A helical face that mixes exposed leucines with acidic and basic side chains poses an awkward problem, because a binder has to cover the greasy patches without burying a charge unpaired. The target here, an HNH endonuclease from Caudoviricetes (possibly one domain of it), offered such a face beside a loop. All structures and effects on binding were computed rather than measured, and may be mistaken.

Target sequence: MKKCDNCNKPFRINNIGSGGQNRMYCYECYPEGLSKRERSDLRYQLLREKANKAKMEIGCKLCGYNKTGYALDWHHHNDDKNYEPSNLLKRSWKAYQKEIAKCVLLCSNCHREVHYGVTEL

Starting minibinder, 67 residues: QEAPATFAKAYAELLIRAFENSKNPYERALIAKIMEDEIEENPDNEEFPEVRKKVKKILKKSKKKQQ

Predicted starting complex, target first:
Amino acid sequence: MKKCDNCNKPFRINNIGSGGQNRMYCYECYPEGLSKRERSDLRYQLLREKANKAKMEIGCKLCGYNKTGYALDWHHHNDDKNYEPSNLLKRSWKAYQKEIAKCVLLCSNCHREVHYGVTEL
Amino acid sequence: QEAPATFAKAYAELLIRAFENSKNPYERALIAKIMEDEIEENPDNEEFPEVRKKVKKILKKSKKKQQ
């Protein structure tokens, strides 16, 4: 038997899918908990923000662009790509860091220029 | 290519803001868990004691409410 952190009324957890044993509020005060999908999505969202801030501090290797990490791409210079780095953020920060260690960071413009041979690293 | 020490501080500050701005207690609990994981992964980050102190204070409040 738990007490609701909002209304202080006693309540019982009766739906594992609605936040399960971690529920702090009664079903009248807060009907929704976080599902496994919602927890995973929030964790991924925060890891994306972490990656964005890290990219902005590094910036483009060629031109120094650092306005947003969303316009900065990890480029595999030595043909040693095992995974798309953005997909690894869904798994873990550690896996992401391992893959990007093979990469150089380029803004979208420089990345396309390198890809089509207009610019060399 | 490795993130500098200031990156860890910036992310911790982002987590603090996300926690303080969230009105959903389950979302707040998950963010607090993520903060705890970050502290455990960076135990020797002595360069940012004020930020680490804030995170630990938030974690104490979060654990106090869970019984």

Each trial mutated the incumbent, the best binder so far, and was compared with it.

## Trial 1: Leu14

Binder Leu14 to Ala made the modelled interaction far weaker. Leucine, in helix 1, had rested against target Glu49, and the variant could not be placed reliably. A methyl group probably covered too little of the target helix.

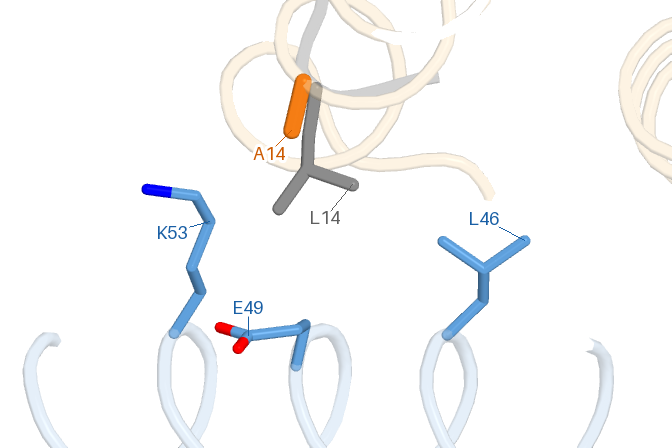
Leu14 to Ala overlaid on the earlier pose, with the old side chain gray, the new one orange, and target Leu46, Glu49 and Lys53 blue. Only one of the repeated predictions is pictured each time, with dashes for its possible hydrogen bonds; the text counts only contacts that most of the models share.

## Trial 2: Tyr26

With Tyr26 to Gly, the modelled interface improved, and the mutation was kept. Early in helix 2, tyrosine had lain against target loop residues Tyr30, Gly33 and Leu34, whereas glycine only grazed Leu34. Binder Thr6 and Ile34 also lost contacts with target Glu57 and Arg43, respectively. These losses do not explain the gain, though the ring may have crowded the loop.

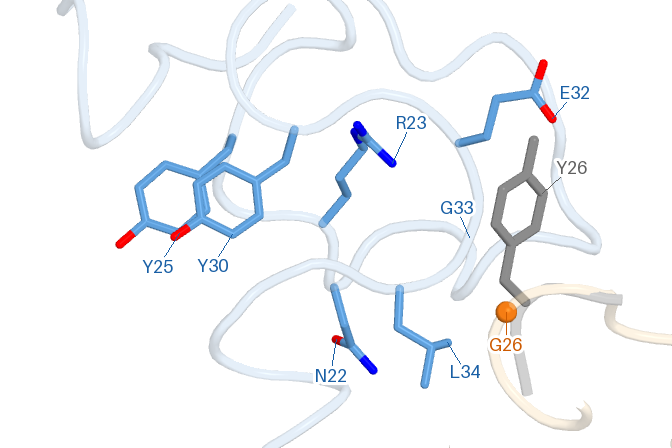
Tyr26 to Gly beside target Tyr30, Glu32, Gly33 and Leu34.

## Trial 3: Phe7 and Leu14

Phe7 to Ala with Leu14 to Phe was predicted to bind more tightly and became the incumbent. Phe7 had by then no stable contact, while alanine sat against target Lys53 and Glu57, its backbone hydrogen-bonding to the latter. Phe14 reached target Leu46 as well as Glu49, and binder Tyr11 gained a hydrogen bond to the Leu46 backbone. Redistributing bulk may have seated helix 1 better, but neither mutation can be credited alone.

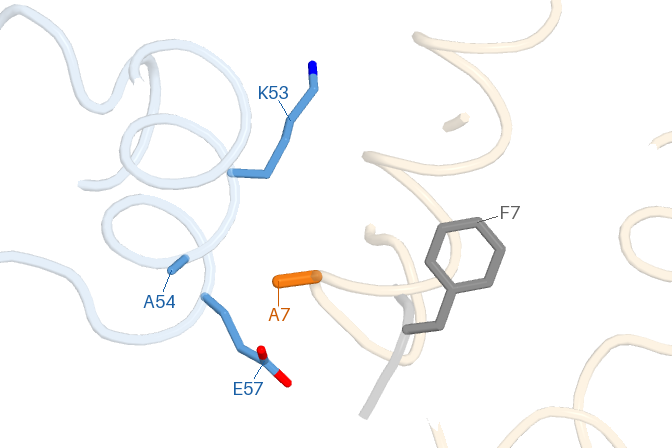
Phe7 to Ala on the new pose, with target Lys53, Ala54 and Glu57.

## Trial 4: Pro25

Pro25 to Val left the modelled interface about the same and was not kept. Both residues, at the start of helix 2, merely brushed target Glu32, suggesting a peripheral position.

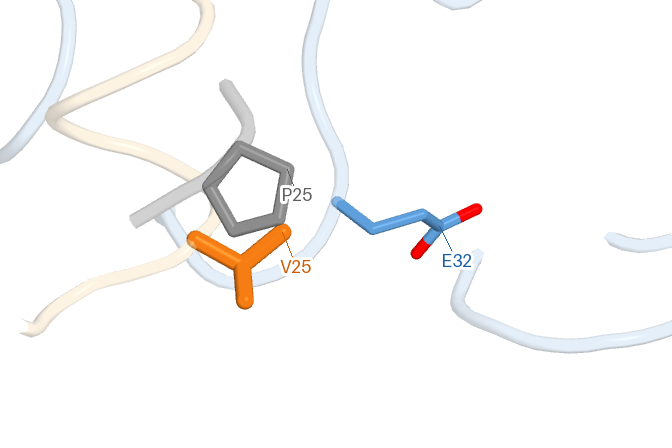
Pro25 to Val near target Glu32.

## Trial 5: Tyr11 and Leu30

After Tyr11 to Trp and Leu30 to Gln, the modelled interface deteriorated sharply. Tyr11 had contacted target Leu46, Glu49 and Lys50, and Leu30 had met target Leu34, Arg39, Leu42 and Arg43. No dependable pose remained. An oversized indole, a polar amide among leucines, or both could have been responsible.

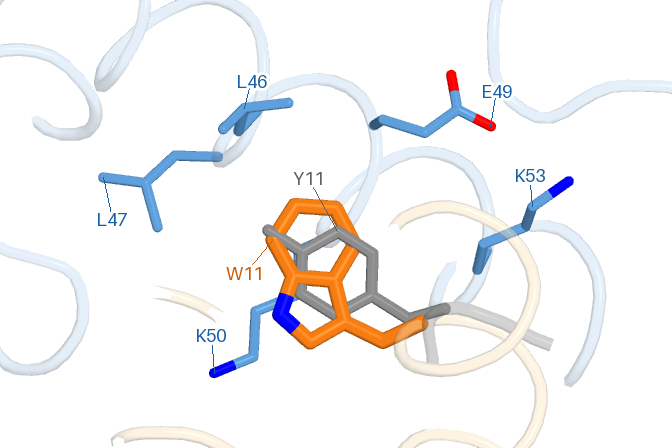
Tyr11 to Trp overlaid on the earlier pose, with target Leu46, Glu49 and Lys50.

## Trial 6: Gly26

The Gly26 to Arg variant was predicted to bind far more weakly. Glycine had formed a backbone-to-backbone hydrogen bond with target Glu32, while arginine left the docking uncertain. Since glycine also beat tyrosine, the loop probably favored a small neighbor, and nearby target Lys36 and Arg39 may have repelled the added charge.

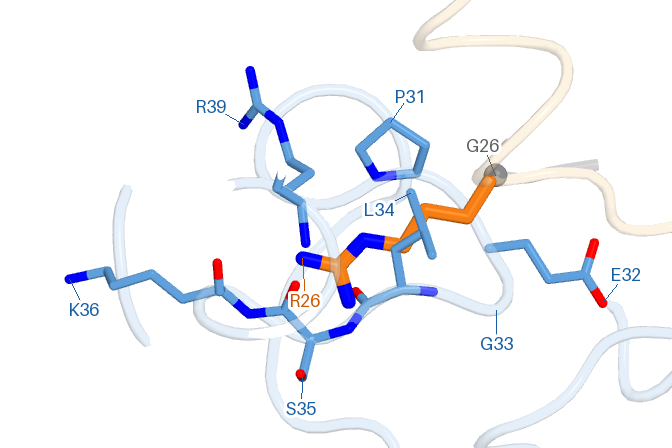
Gly26 to Arg overlaid on the earlier pose, with target Glu32, Lys36 and Arg39.

## Trial 7: Thr6

Thr6 to Arg made the modelled interaction stronger and was carried forward. Threonine, in helix 1, had scarcely reached target Glu57, but arginine lay along it and formed a salt bridge. Binder Ala3 also gained contact with Glu57. This apparently outweighed losing the Gly26 hydrogen bond and the contact of binder Ala7 with target Lys53.

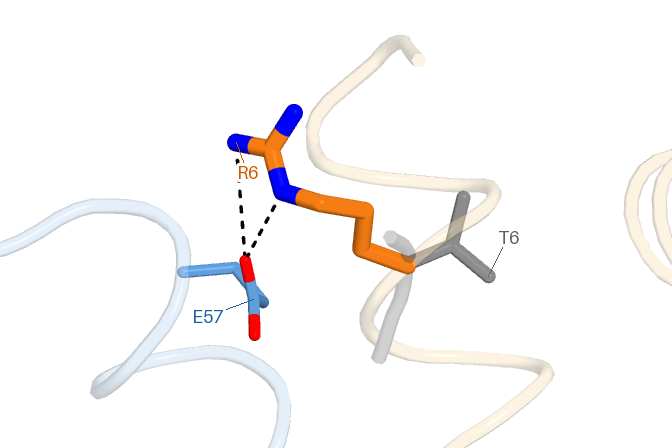
Thr6 to Arg with target Glu57.

## Trial 8: Pro25 and Ala29

Combining Pro25 to Val with Ala29 to Arg hardly changed predicted binding, so the incumbent stayed. Valine leaned on target Tyr30 where proline had skimmed Glu32, and neither residue at binder position 29 found a steady partner. Extra contact at this edge seemed worth little.

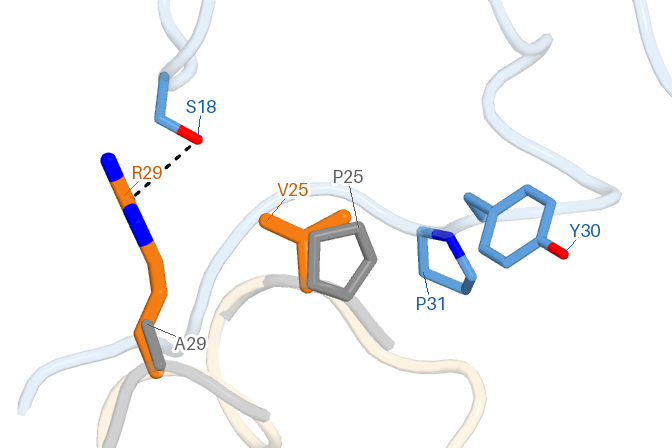
Pro25 to Val and Ala29 to Arg on the new pose, with target Ser18, Tyr30 and Pro31.

## Trial 9: Ala7

On mutating Ala7 to Trp, the modelled interface deteriorated greatly. Tryptophan retained alanine's contacts with target Ala54 and Glu57 and added Lys53, but the binder shifted and its Ala3 left Glu57. The bulky ring probably kept helix 1 from sitting close.

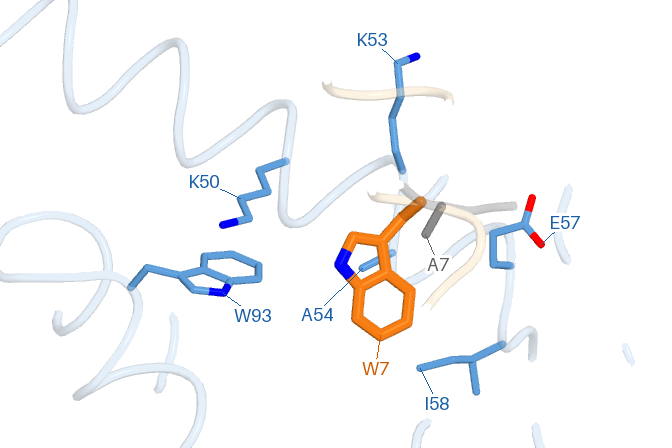
Ala7 to Trp among target Lys53, Ala54, Glu57 and Trp93.

## Trial 10: Glu38

Glu38 to Lys gave a much weaker modelled interaction. The glutamate, in helix 2, had formed a salt bridge with target Lys50, and the variant had no trustworthy pose. Reversing the charge likely turned attraction into repulsion.

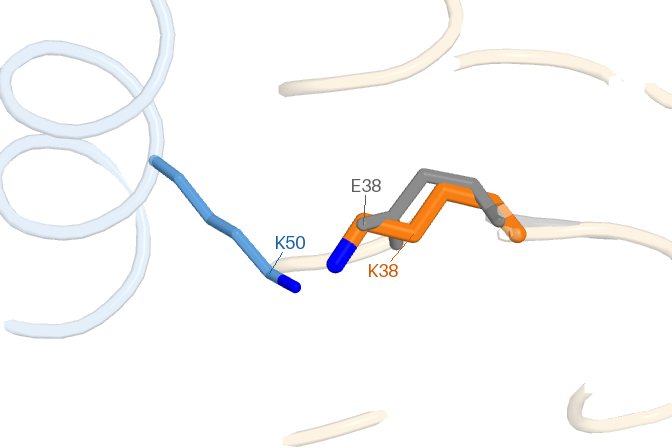
Glu38 to Lys overlaid on the earlier pose, with target Lys50.

## Trial 11: Tyr11

With Tyr11 to Phe, the design was predicted to bind about as tightly, and tyrosine stayed. The ring still met target Leu46, Glu49 and Lys50, although the hydrogen bond to the Leu46 backbone vanished, the pose moved and binder Leu15 lost Leu46. The ring therefore seemed to matter more than its hydroxyl.

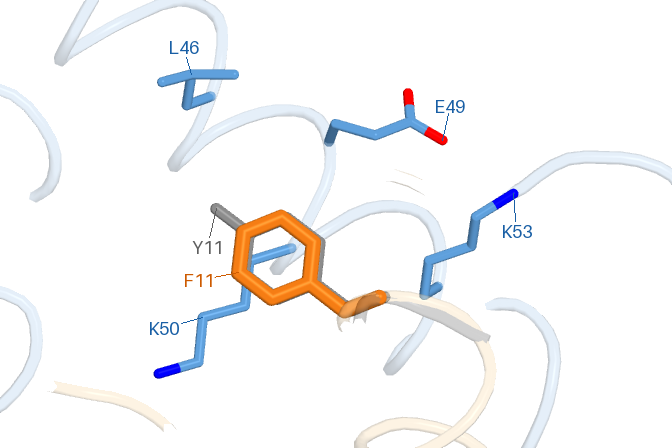
Tyr11 to Phe on the new pose, with target Leu46, Glu49 and Lys50.

## Trial 12: Leu30

Leu30 to Met made little difference to the modelled interaction and was dropped. Leucine had contacted target Arg39 and Leu42, and methionine added Leu34 and Arg43. Either hydrophobic chain apparently covered this patch adequately.

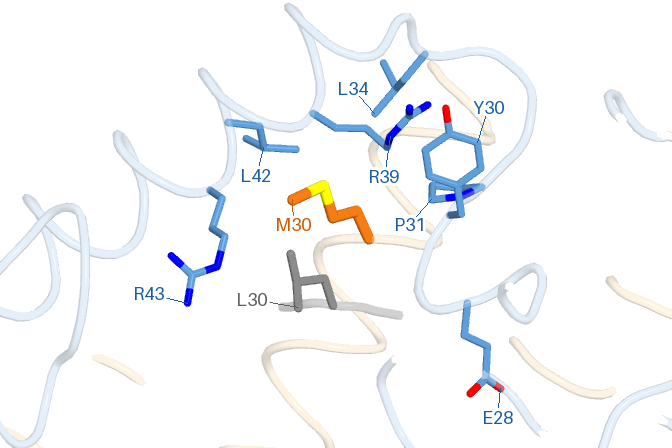
Leu30 to Met among target Leu34, Arg39, Leu42 and Arg43.

## Trial 13: Ala29 and Ile34

Under Ala29 to Arg plus Ile34 to Val, the modelled interface held roughly level, and neither was kept. Arginine grazed target Tyr27 and Glu28 where alanine had lacked a partner, and valine settled against target Leu46, which isoleucine had only brushed. These helix 2 positions appeared tolerant, at least as a pair.

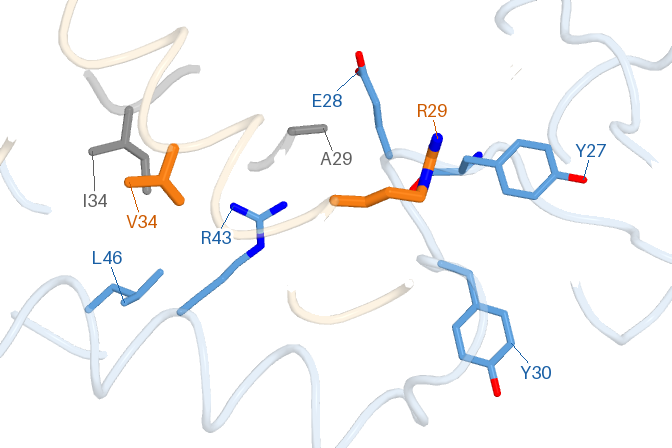
Ala29 to Arg and Ile34 to Val with target Tyr27, Glu28 and Leu46.

## Trial 14: Leu15 and Leu30

Leu15 to Ala together with Leu30 to Ala was predicted to bind much more weakly. Position 15 lost target Leu46, and position 30 kept only glancing contact with target Leu34, Arg39 and Leu42. The pose shifted, and binder Tyr11 lost its hydrogen bond. Reduced hydrophobic burial was the likely cause, with each mutation's share unknown.

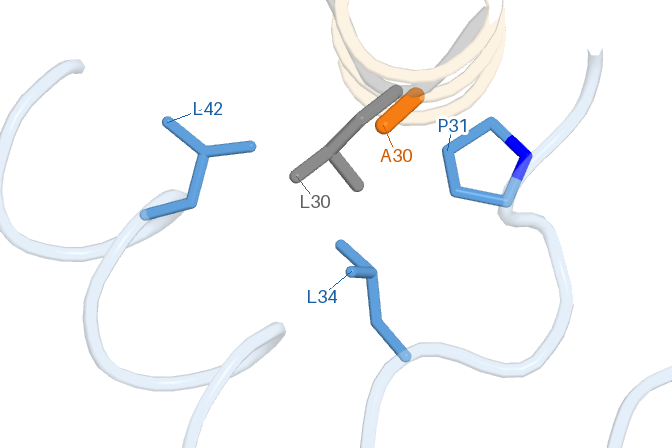
Leu30 to Ala on the new pose, with target Pro31, Leu34 and Leu42.

## Trial 15: Ala29

Ala29 to Glu left the modelled interaction essentially unchanged, and the incumbent stood. Unlike alanine, glutamate reached target Asn22, in an altered pose that also brought binder Pro25 against target Tyr25. Position 29 seemed to accept either charge.

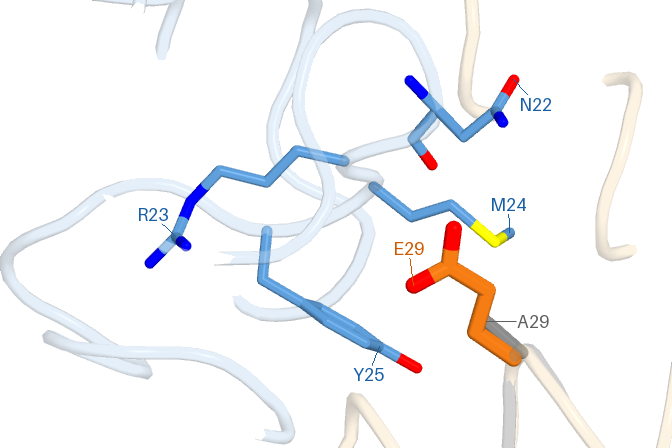
Ala29 to Glu on the new pose, with target Asn22 and Tyr25.

## Trial 16: Phe14

Following Phe14 to Ala, the modelled interface deteriorated severely. Alanine retained target Glu49 but lost Leu46. The binder moved, and its Arg6 traded the salt bridge with target Glu57 for hydrogen bonds to Asn66. As in trial 1, position 14 appeared to need hydrophobic bulk.

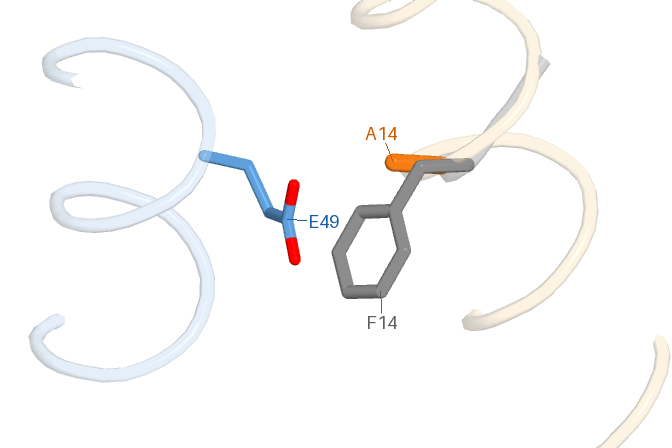
Phe14 to Ala on the new pose, with target Glu49.

## Trial 17: Ala7

With Ala7 to Asp, the modelled interaction got far weaker. Alanine had nestled against target Ala54 and Glu57, whereas the variant could not be docked with confidence. A carboxylate there was probably repelled by Glu57 and costly to strip of water.

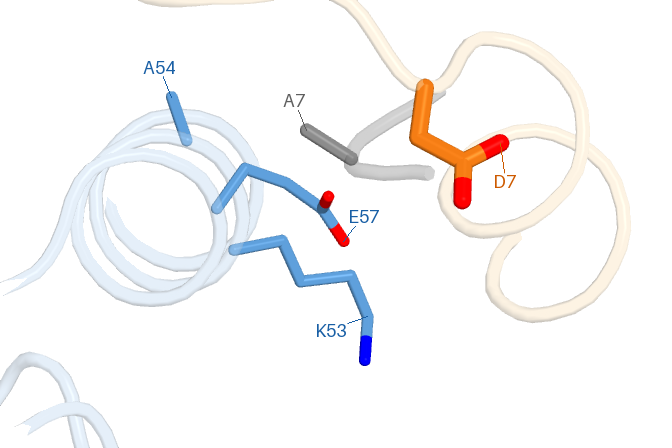
Ala7 to Asp with target Lys53, Ala54 and Glu57.

## Trial 18: Phe14

Phe14 to Lys produced a design predicted to bind far more weakly. The ring had covered target Leu46 and Glu49, and lysine yielded no reliable placement. Although it could in principle pair with Glu49, its charged tip probably suited neither Leu46 nor nearby target Lys53.

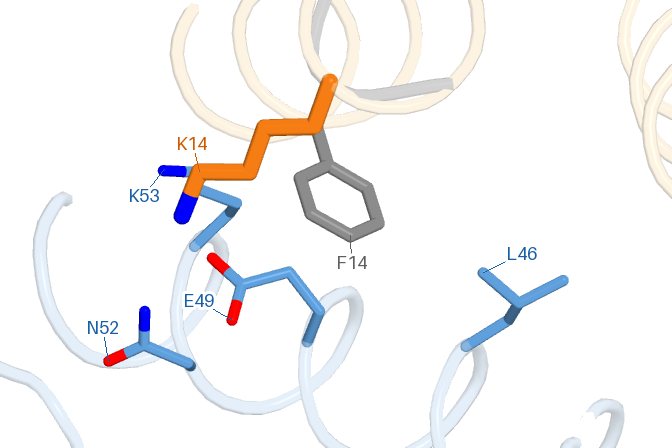
Phe14 to Lys overlaid on the earlier pose, with target Leu46, Glu49 and Lys53.

## Trial 19: Arg6 and Leu15

Pairing Arg6 to Lys with Leu15 to Val made the modelled interface deteriorate markedly. Lysine only skimmed target Glu57, without arginine's salt bridge, and valine lost leucine's hold on target Leu46. Binder Ala7 slid from target Ala54 to Lys53 as the pose changed. Shorter reach at either position could explain the result.

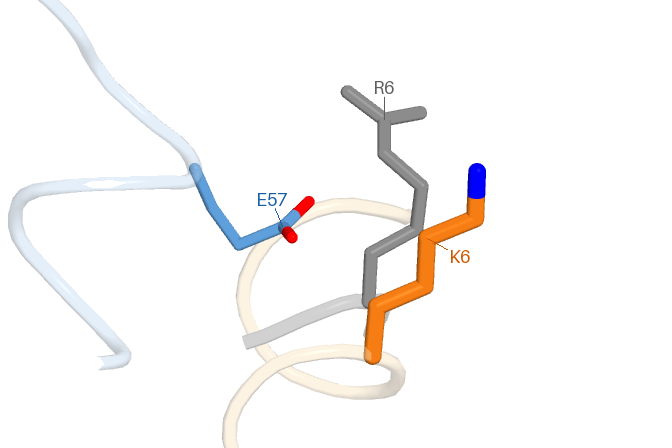
Arg6 to Lys with target Glu57.

## The resulting design

The best design overall came from trial 7 and carried Thr6 to Arg, Phe7 to Ala, Leu14 to Phe and Tyr26 to Gly. It had a confidently modelled interface and was predicted to bind far more tightly than the start.

Final sequence: QEAPARAAKAYAEFLIRAFENSKNPGERALIAKIMEDEIEENPDNEEFPEVRKKVKKILKKSKKKQQ

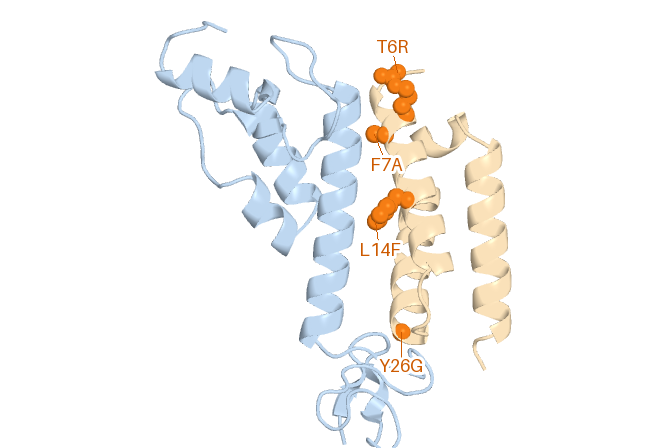
The final complex, with the target pale blue, the binder pale orange and the side chains changed from the start as orange spheres.

The predictions favored a binder that covered target Leu46 and Leu42 with substantial hydrophobic side chains. On the binder, that meant tyrosine or phenylalanine at 11, phenylalanine at 14, leucine or methionine at 30, and probably leucine at 15, which was never mutated alone. Complementary charges flanked this patch, with binder Arg6 facing target Glu57 and binder Glu38 facing target Lys50.

Where the chains came close, the models preferred small binder residues, alanine at 7 and glycine at 26, while the mutations tried at 25, 29 and 34 mattered little. They argued against large or charged side chains at 7 and 26, a small or charged one at 14, trimming both leucines at 15 and 30, and a positive charge at 38.